# Fitting a minibinder to HndA

A tyrosine sits in a loop of HndA, a subunit of an NADP-reducing hydrogenase from Eubacteriales, with a phenylalanine on one side and an alanine and a methionine on the other. This patch and its surroundings were the site for an 80-residue minibinder. Each candidate below was made by mutating the incumbent, the best design up to that point, and was then compared with it. All structures and binding outcomes here came from computation, and none was measured.

The target sequence: MSKTSELEKVQAIIEKHGKSKDKLIQIMLDLQSCNEFNYLPEEWVRYAAQELDYSFSKVYETISFYAMFNLKPKGKYVIEICKSAPCHVSGANSLVDMLEKALGVKIGETTEDNVFSLNTTSCFGACDIAPAIKIGEKVYGNLNEEKLKELLDSYREVQ

The starting binder: SEERREQIKRAYEIMESIFRRFGIELFSEEAMDIASGLNKYLRGEKISEEQRKILEEILEKYEGLSDEEKEFFRRLIENQ

Predicted starting complex, target first:
């Protein structure tokens, strides 16, 4: 039932672009954007390749080359931790431990519910309010375990 | 952000238009060279001198590029 509904959505997007082979990249972008977890399931790619009369192997190889396509689920929210030396002076190492514990995943991983992905990034200028994380364009500082839990719960509720 | 997503989508629309208008096959080496430059541009990464030369050769190869298509290539080439 949900699988059939998903393929109907995929088909609608392909038809929106006129089932045009010349629109493969645009079709894949739209498919990824409408996917709840912002990725391209192999089943969707296989279906689209078939509908556009492309070799699945060629399509899959091509989209795996493009920087903006995700072939595995991405968290709805990407949590970023600064790893630069200045940001770590105030205890950023304990922040990594807190996040991995709270999320149940390691750096570079996505939570099983696909709500959060955890990554490191270059300095975003919040050393004075460390421990700090960035989610999207928002920076949250002076974190402890309690504040972190409340913050993460608030993002889960928006789900 | 929404602006970023729209910027990315527009960039890929222009790239596909170039492929269609000039008969560049999606799976060809030339298409992959253009896509590689775009990947780096969108990631905020710099292209190599070798990539710049390749992109310049592609730009010189095709006549009748629109102003928008020329700007697309210029952005990739100047990403050094």
């Amino acid at each position: 039932m949900s699988k059939t509904s998903e393929l109907e959505k995929v088909q609608a997007i392909i038809e929106k672009h006129g089932k045009s082979k010349d629109k493969l990249i645009q079709i894949m972008l739209d498919l990824q954007s409408c996917n709840e977890f912002n990725y391209l399931p192999e089943e969707w790619v296989r279906y689209a390749a078939q509908e556009l009369d492309y070799s699945f192997s060629k399509v899959y190889e091509t989209i795996s080359f493009y920087a903006m396509f995700n072939l595995k689920p991405k968290g709805k929210y990407v949590i970023e931790i600064c790893k630069s030396a200045p940001c770590h002076v105030s205890g950023a190492n304990s922040l990594v431990d807190m996040l991995e514990k709270a999320l149940g995943v390691k750096i570079g991983e996505t939570t099983e519910d696909n709500v959060f992905s955890l990554n490191t990034t270059s300095c975003f200028g919040a050393c004075d309010i460390a421990p700090a994380i960035k989610i999207g364009e928002k920076v949250y500082g002076n974190l402890n375990e309690e504040k972190l839990k409340e913050l993460l719960d608030s993002y889960r509720e928006v789900q | 952000s929404e602006e970023r997503r729209e910027q990315i989508k527009r960039a890929y629309e222009i790239m596909e238009s170039i492929f269609r208008r000039f008969g560049i096959e999606l799976f060809s080496e030339e298409a992959m060279d253009i896509a590689s430059g775009l990947n780096k541009y969108l990631r905020g990464e710099k292209i190599s001198e070798e990539q710049r030369k390749i992109l310049e050769e592609i730009l010189e190869k095709y006549e009748g590029l629109s102003d928008e298509e020329k700007e697309f290539f210029r952005r990739l080439i100047e990403n050094q």

That tyrosine was the target's Y66. In the starting model, the binder's first helix touched it and lay along the target stretch from D22 to D30. The binder's second helix covered the target from F65 to M68, and the loop between the helices reached the target's Y54, K58 and T62.

## The target's exposed backbone

The first candidate carried E16D, in the binder's first helix. The glutamate had rested against the target's K23 and I25 while hydrogen bonding to the backbone of L24, I25 and Q26. The result was a predicted loss, and the binder could not be placed with confidence. Aspartate keeps the charge but is one carbon shorter, so it probably struggled to reach the same backbone groups.

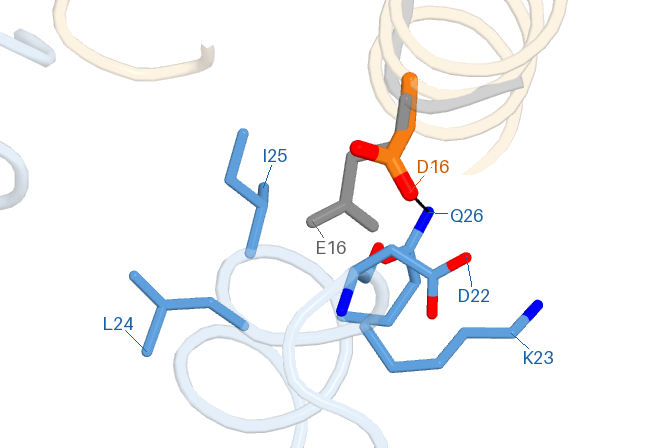
E16D beside target residues D22 to Q26, with the old side chain in gray, the new one in orange and the target's residues in blue. The close-ups each come from a single predicted structure, whose polar contacts are dashed; only those that persist from model to model count as bonds in the text.

The next candidate combined L26P in the binder's loop with N39F in its second helix. L26 had touched the target's L24 and I25, while N39 had hydrogen bonded to the target backbone at F65 and A67 and leaned on Y66 and A67. The pair came out far behind in the prediction, with no reliable binding pose. A phenylalanine side chain cannot make an amide's hydrogen bonds, and proline restricts a loop's shape, so either mutation could have been responsible.

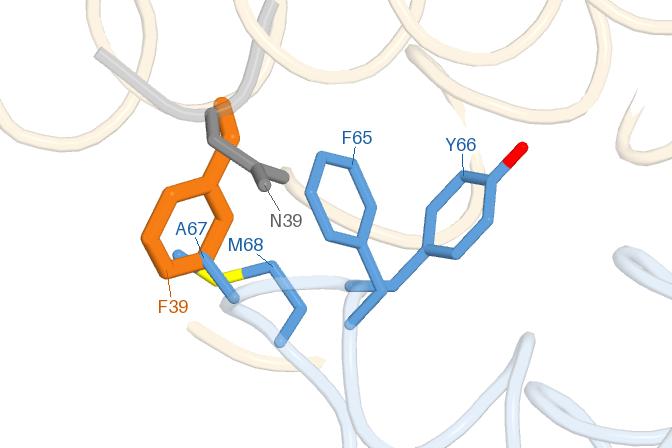
N39F near target residues F65 to M68, with the variant laid onto the earlier design's pose.

N39L replaced the same backbone-bonding asparagine, this time alongside L65M, at a binder loop position that had no consistent contact with the target. This was predicted to be severely damaging, and the binder's placement was uncertain. Leucine is close to asparagine in size but has no polar tip. Lost hydrogen bonds were therefore the likeliest cause, although an effect of L65M could not be excluded.

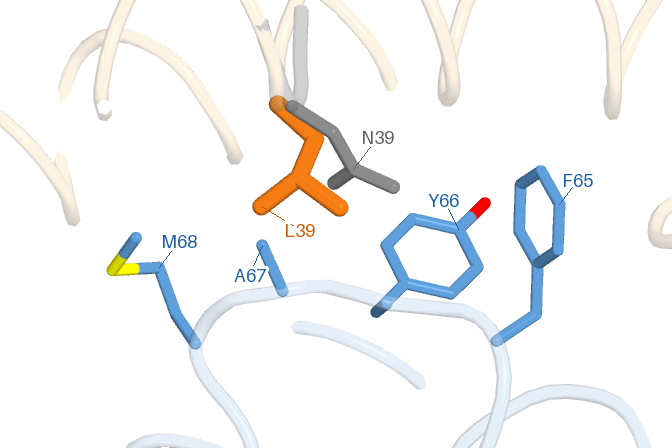
N39L superimposed on the earlier pose, next to the target's F65, Y66, A67 and M68.

## The connecting loop and the second helix

F27D changed the binder loop residue whose ring had nestled among the target's Y54, K58 and T62. A large predicted loss followed, and no convincing complex emerged. A nearby lysine might seem to invite an acid, but much of a lysine side chain is hydrocarbon. Aspartate probably gave up broad nonpolar contact while adding a charge that was costly to shield from water.

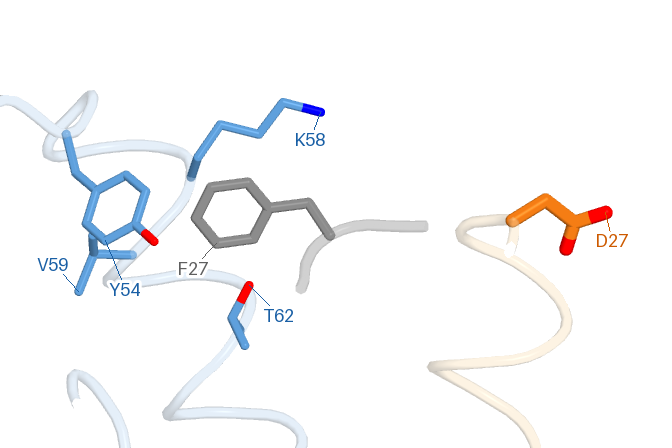
F27D laid onto the earlier pose, among the target's Y54, K58, V59 and T62.

M32Q and A35I arrived together in the second helix. Both original residues had touched the target's F65, and the alanine also met Y66. The candidate fell far behind in the prediction and offered no trustworthy contacts to inspect. Isoleucine may have been too bulky where the helix passed the two rings, though the more polar glutamine may also have contributed.

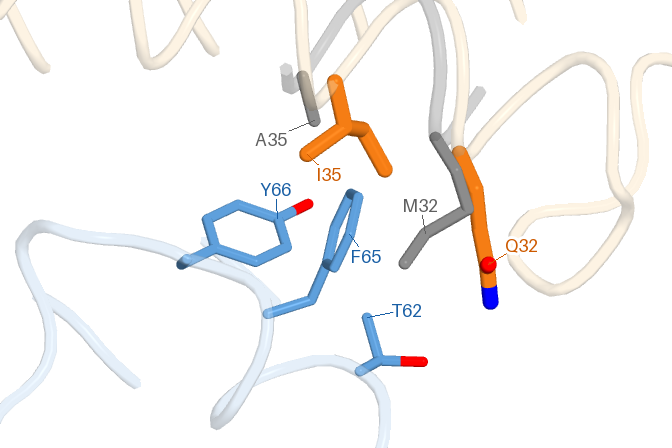
A35I and M32Q beside the target's T62, F65 and Y66.

Another candidate paired M32V with N39L, altering the methionine that lay on the target's F65 and the asparagine that bonded to the neighboring backbone. The predicted loss was again large, with the pose unresolved. N39L had now appeared in two heavy losses, which strengthened the suspicion against it without isolating it. Valine's shorter reach could have added to the cost.

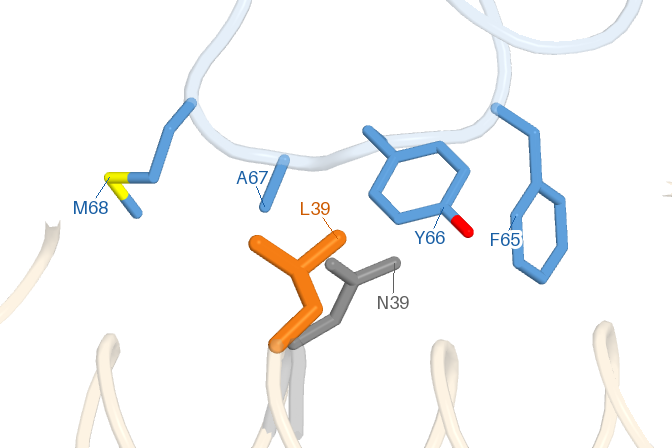
N39L with target residues F65 to M68, shown in the earlier design's pose.

## The binder's aromatic residues

Y12K and L42A changed one residue in each interface helix. Y12 had spread across the target's I25, L29, Y66 and M68, and L42 had also touched M68. Together the mutations were predicted to be highly damaging, and no dependable pose was found. Placing a charge against this greasy surface while trimming a nearby leucine plausibly left it poorly covered.

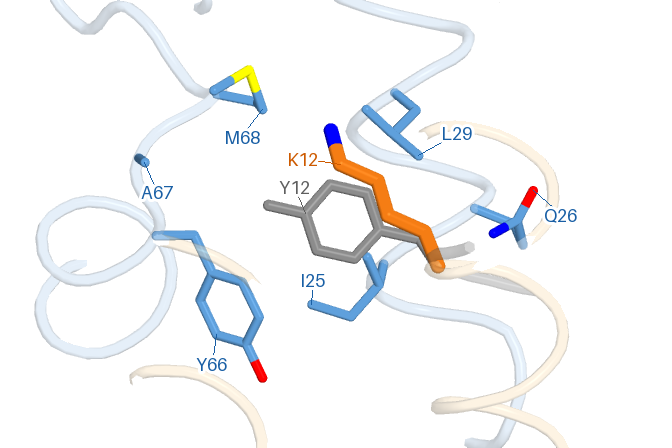
Y12K overlaid on the earlier pose, with target residues including I25, L29, Y66 and M68.

In the loop, L26M and F27I replaced the leucine beside the target's L24 and I25 and the phenylalanine beside its Y54, K58 and T62. This candidate came out behind in the prediction, and its position on the target remained unclear. The setback was smaller than with F27D, consistent with a nonpolar side chain partly substituting for the ring, but the accompanying methionine blurred the comparison.

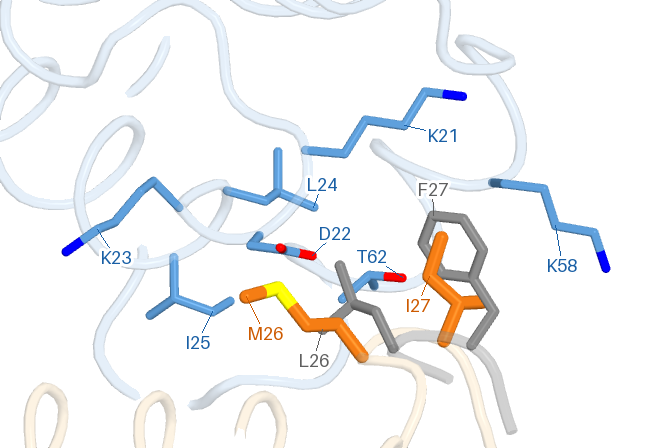
L26M and F27I with the target's K21 to I25, K58 and T62.

Y12H and F19A altered two rings in the first helix: the tyrosine spanning the target's I25, L29, Y66 and M68, and a phenylalanine that only grazed Y66. The prediction showed a large loss, without a well-defined complex. Histidine is smaller and more polar than tyrosine, and F19 may have helped support the binder's own fold, so the blame could not be divided.

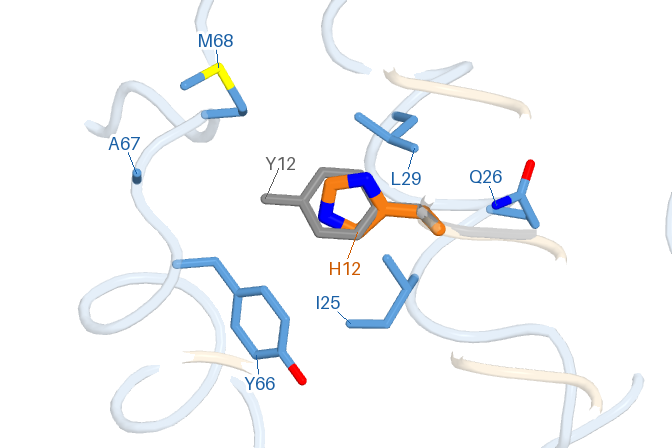
Y12H placed on the earlier pose, near the target's I25, L29, Y66 and M68.

## Helix positions facing the target's Y66 and D22

A35E put a long, charged side chain in place of the alanine next to the target's F65 and Y66. It was predicted to be damaging. The glutamate kept both neighbors and hydrogen bonded to the backbone of the target's A67, but the binder shifted. Its L26 and F27 picked up the target's F65, its Y12 left the target's L29, and its E16 lost both the contact with the target's K23 and the bond to the I25 backbone. The binder's K9 also approached the like charge of the target's K16. The new hydrogen bond apparently did not repay the disturbance elsewhere.

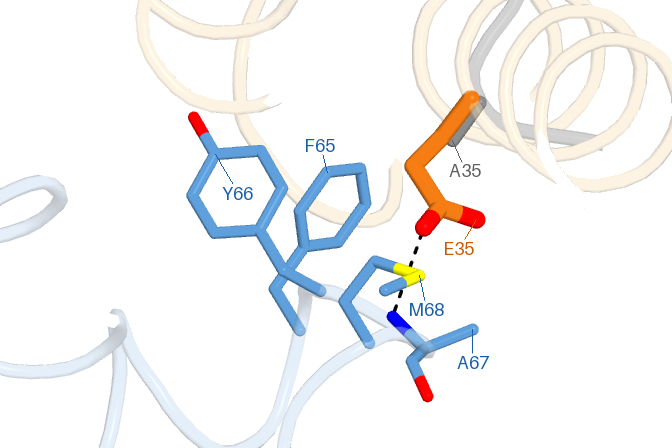
A35E beside target residues F65 to M68, with the old binder laid onto the new pose.

R20V shortened a first-helix residue that had lain against the target's D22. The candidate came out ahead in the prediction and became the incumbent. Valine still touched D22, while the binder's Y12 gained a hydrogen bond to the target's M68 backbone and the binder's S36 lost contact with the target's F65. Arginine had shown no salt bridge to D22, so a compact side chain may have supplied the same contact with less flexibility to give up.

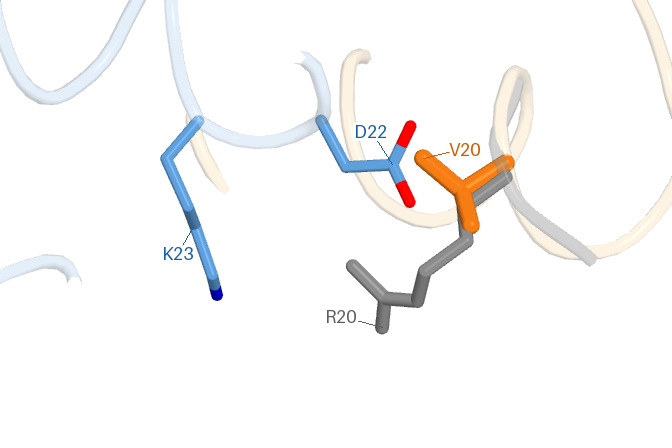
R20V next to the target's D22 and K23.

With V20 in place, F19W enlarged the binder ring that had only brushed the target's Y66. The outcome was a large predicted loss, and the binder had no credible placement. Light contact need not mean spare room: tryptophan may have crowded the target or its own neighbors in the binder.

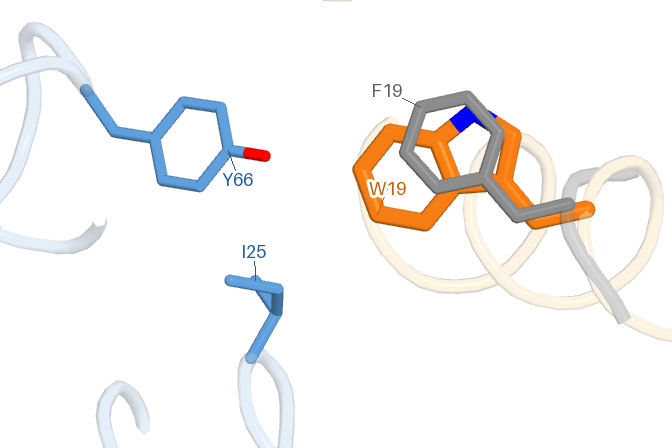
F19W near the target's I25 and Y66.

## Around the rim of the site

L26Y changed the loop leucine, which in the incumbent's model lay against the target's T62. It brought a predicted gain and was carried forward with R20V. The tyrosine hydrogen bonded to the backbone of the target's D22 and settled against L24, I25 and Y54. Elsewhere, the binder's F19, F27 and S36 gained contact with the target's I25, V59 and F65, respectively. Tyrosine seemed to suit this spot by offering a ring to the nonpolar side chains and a hydroxyl to the backbone beyond them.

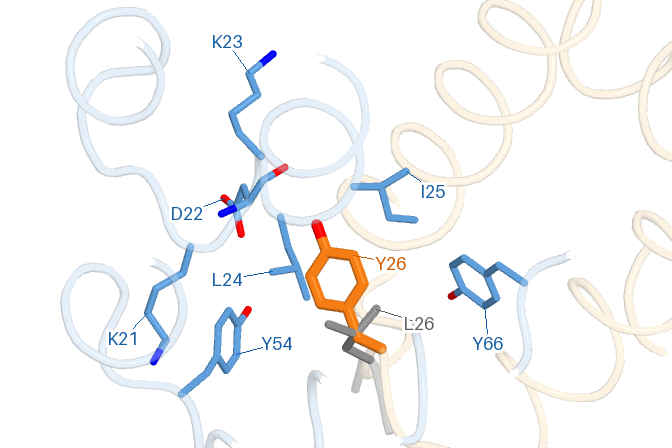
L26Y among the target's K21 to I25, Y54 and Y66.

K9L was then combined with A35I. The binder's K9 had touched the target's L29 and formed a salt bridge with D30, while its A35 sat against the target's F65 and Y66. The prediction put this candidate far behind, with no assured pose. Removing the salt bridge might have mattered, but A35I had featured in an earlier large loss, and crowding there was also a plausible cause.

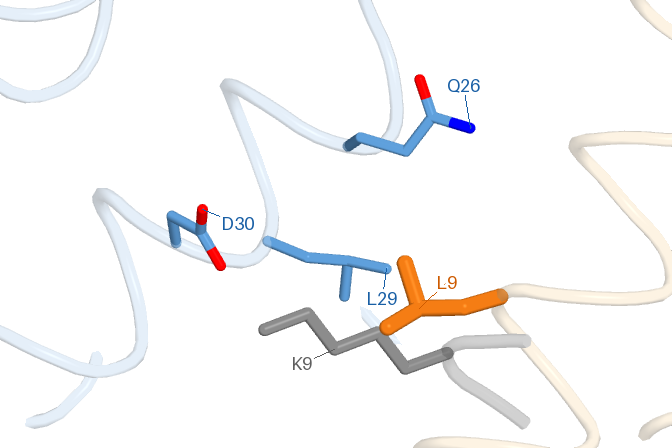
K9L beside the target's Q26, L29 and D30.

M32R and L42H both lay in the second helix, where the methionine had rested on the target's F65 and the leucine no longer made a lasting target contact. The pair was predicted to be advantageous, and both mutations joined the incumbent. Arginine stayed on F65, and histidine reached the target's A67 and M68. Meanwhile the binder's I8 lost the target's M68, its Y12 lost the target's I25, and its K9 lost the salt bridge, which was evidently dispensable here. Arginine can lie well against an aromatic ring and histidine added coverage, but neither could be credited alone.

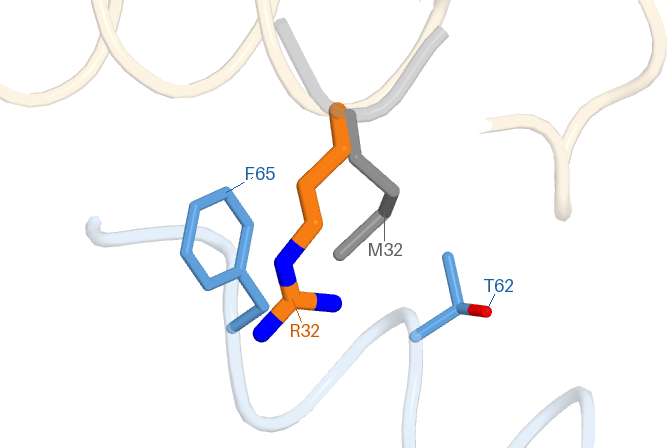
M32R with the target's T62 and F65.

## The target surface from Y54 to F65

R32I exchanged the newly installed arginine, which lay on the target's F65, for a branched hydrocarbon. This was predicted to be very damaging. The binder adopted a different pose, with the isoleucine against the target's L71 and K72. Since methionine and arginine had both fitted beside F65, length and flexibility probably mattered more there than greasiness.

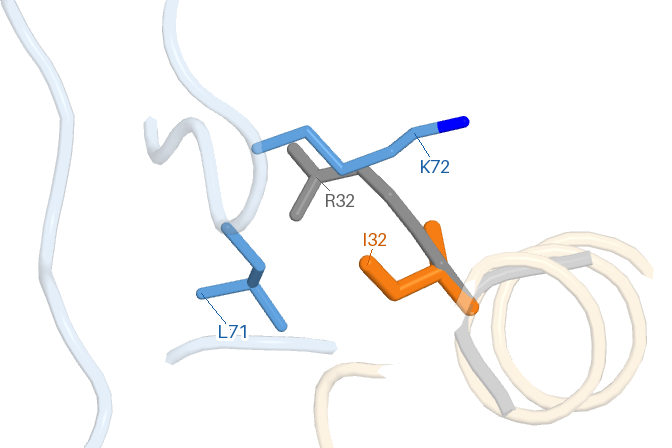
R32I near the target's L71 and K72, with the old binder laid onto the new pose.

Y26P and F27N replaced both rings in the binder's loop. Y26 had bonded to the target's D22 backbone and touched L24, I25 and Y54, while F27 had contacted the target's Y54, K58, V59 and T62. The predicted loss was large. Proline merely skimmed the target's Y54, T62 and Y66, and asparagine hydrogen bonded to T62. The binder's R32 gained a salt bridge to the target's E61, while its S36 slipped off the target's F65. The added polar interactions apparently could not replace the surface that the rings had covered.

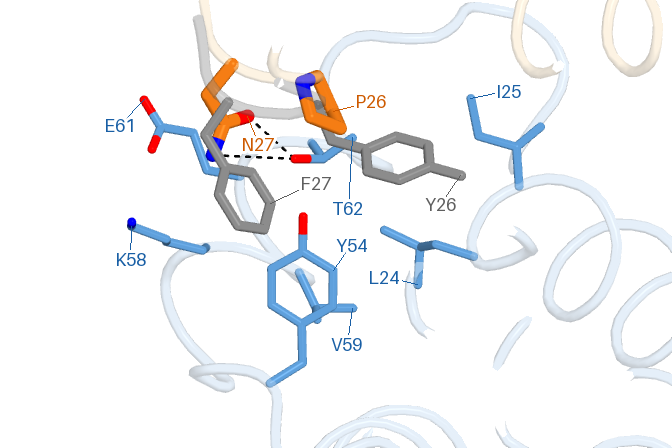
Y26P and F27N with target residues including L24, I25, Y54, K58 and T62.

## The first helix between the target's I25 and Y66

Y12V came with E16F. The binder's Y12 had touched the target's Y66 and M68 and bonded to the M68 backbone. Its E16 had lain against the target's K23 and I25, bonding to the backbone from L24 to Q26 and to the Q26 side chain. The candidate came out far behind in the prediction, leaving the binding arrangement in doubt. Neither new side chain can form those hydrogen bonds, a likely explanation, though their separate costs were unknown.

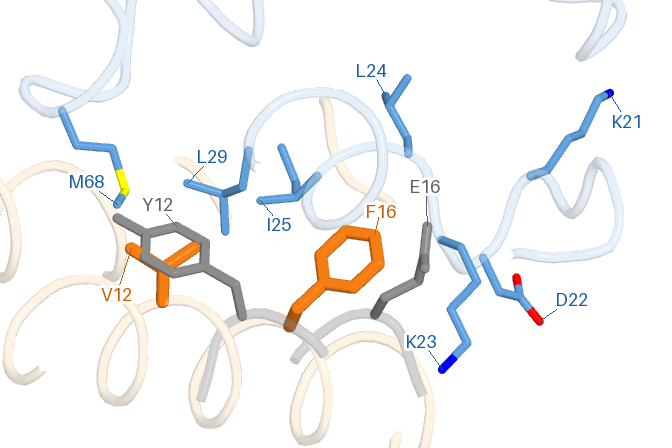
E16F and Y12V near the target's K21 to I25, L29 and M68.

F19W was tried again, now in an incumbent whose F19 rested on the target's I25. It produced a predicted loss, less severe than before. The tryptophan contacted the target's Y66 instead of I25. That exchange did not by itself explain the result, but phenylalanine was preferred in both backgrounds.

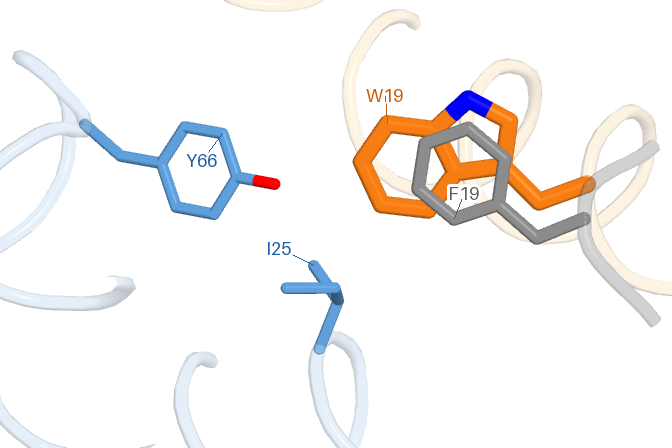
F19W alongside the target's I25 and Y66.

## The whole interface

The best design carried R20V, L26Y, M32R and L42H. It came out far ahead of the starting binder in the prediction, with a confidently modelled interface.

Its sequence: SEERREQIKRAYEIMESIFVRFGIEYFSEEARDIASGLNKYHRGEKISEEQRKILEEILEKYEGLSDEEKEFFRRLIENQ

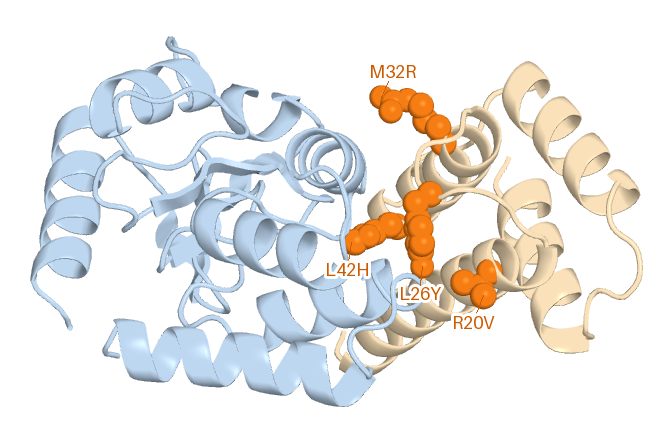
The final complex, with the target in pale blue, the binder in pale orange and the side chains that differ from the start as orange spheres.

The predictions favored a binder that paired polar side chains with HndA's exposed backbone. At binder position 16, that meant glutamate over the shorter aspartate, reaching the start of the target helix at L24 to Q26, where free backbone NH groups typically welcome an acid. At position 39, asparagine bonded to the target's F65 and A67 backbone, and every candidate with a nonpolar replacement fell far behind, though each had a second mutation.

Around those bonds, the predictions favored aromatic rings. Binder position 26 did best with tyrosine, and position 27 with phenylalanine against the target's Y54, K58, V59 and T62. Tyrosine at position 12 covered the target's Y66 and M68, with support from paired mutations only. At the binder's edges, valine was preferred to arginine at 20, and a long, flexible arginine at 32 did well together with histidine at 42.

The changes to avoid, on this computed evidence, were stripping the rings from the binder's loop, enlarging F19 to tryptophan, putting isoleucine at 32, and adding bulk at 35, where a small alanine appeared to let the helix lie close to the target's F65 and Y66.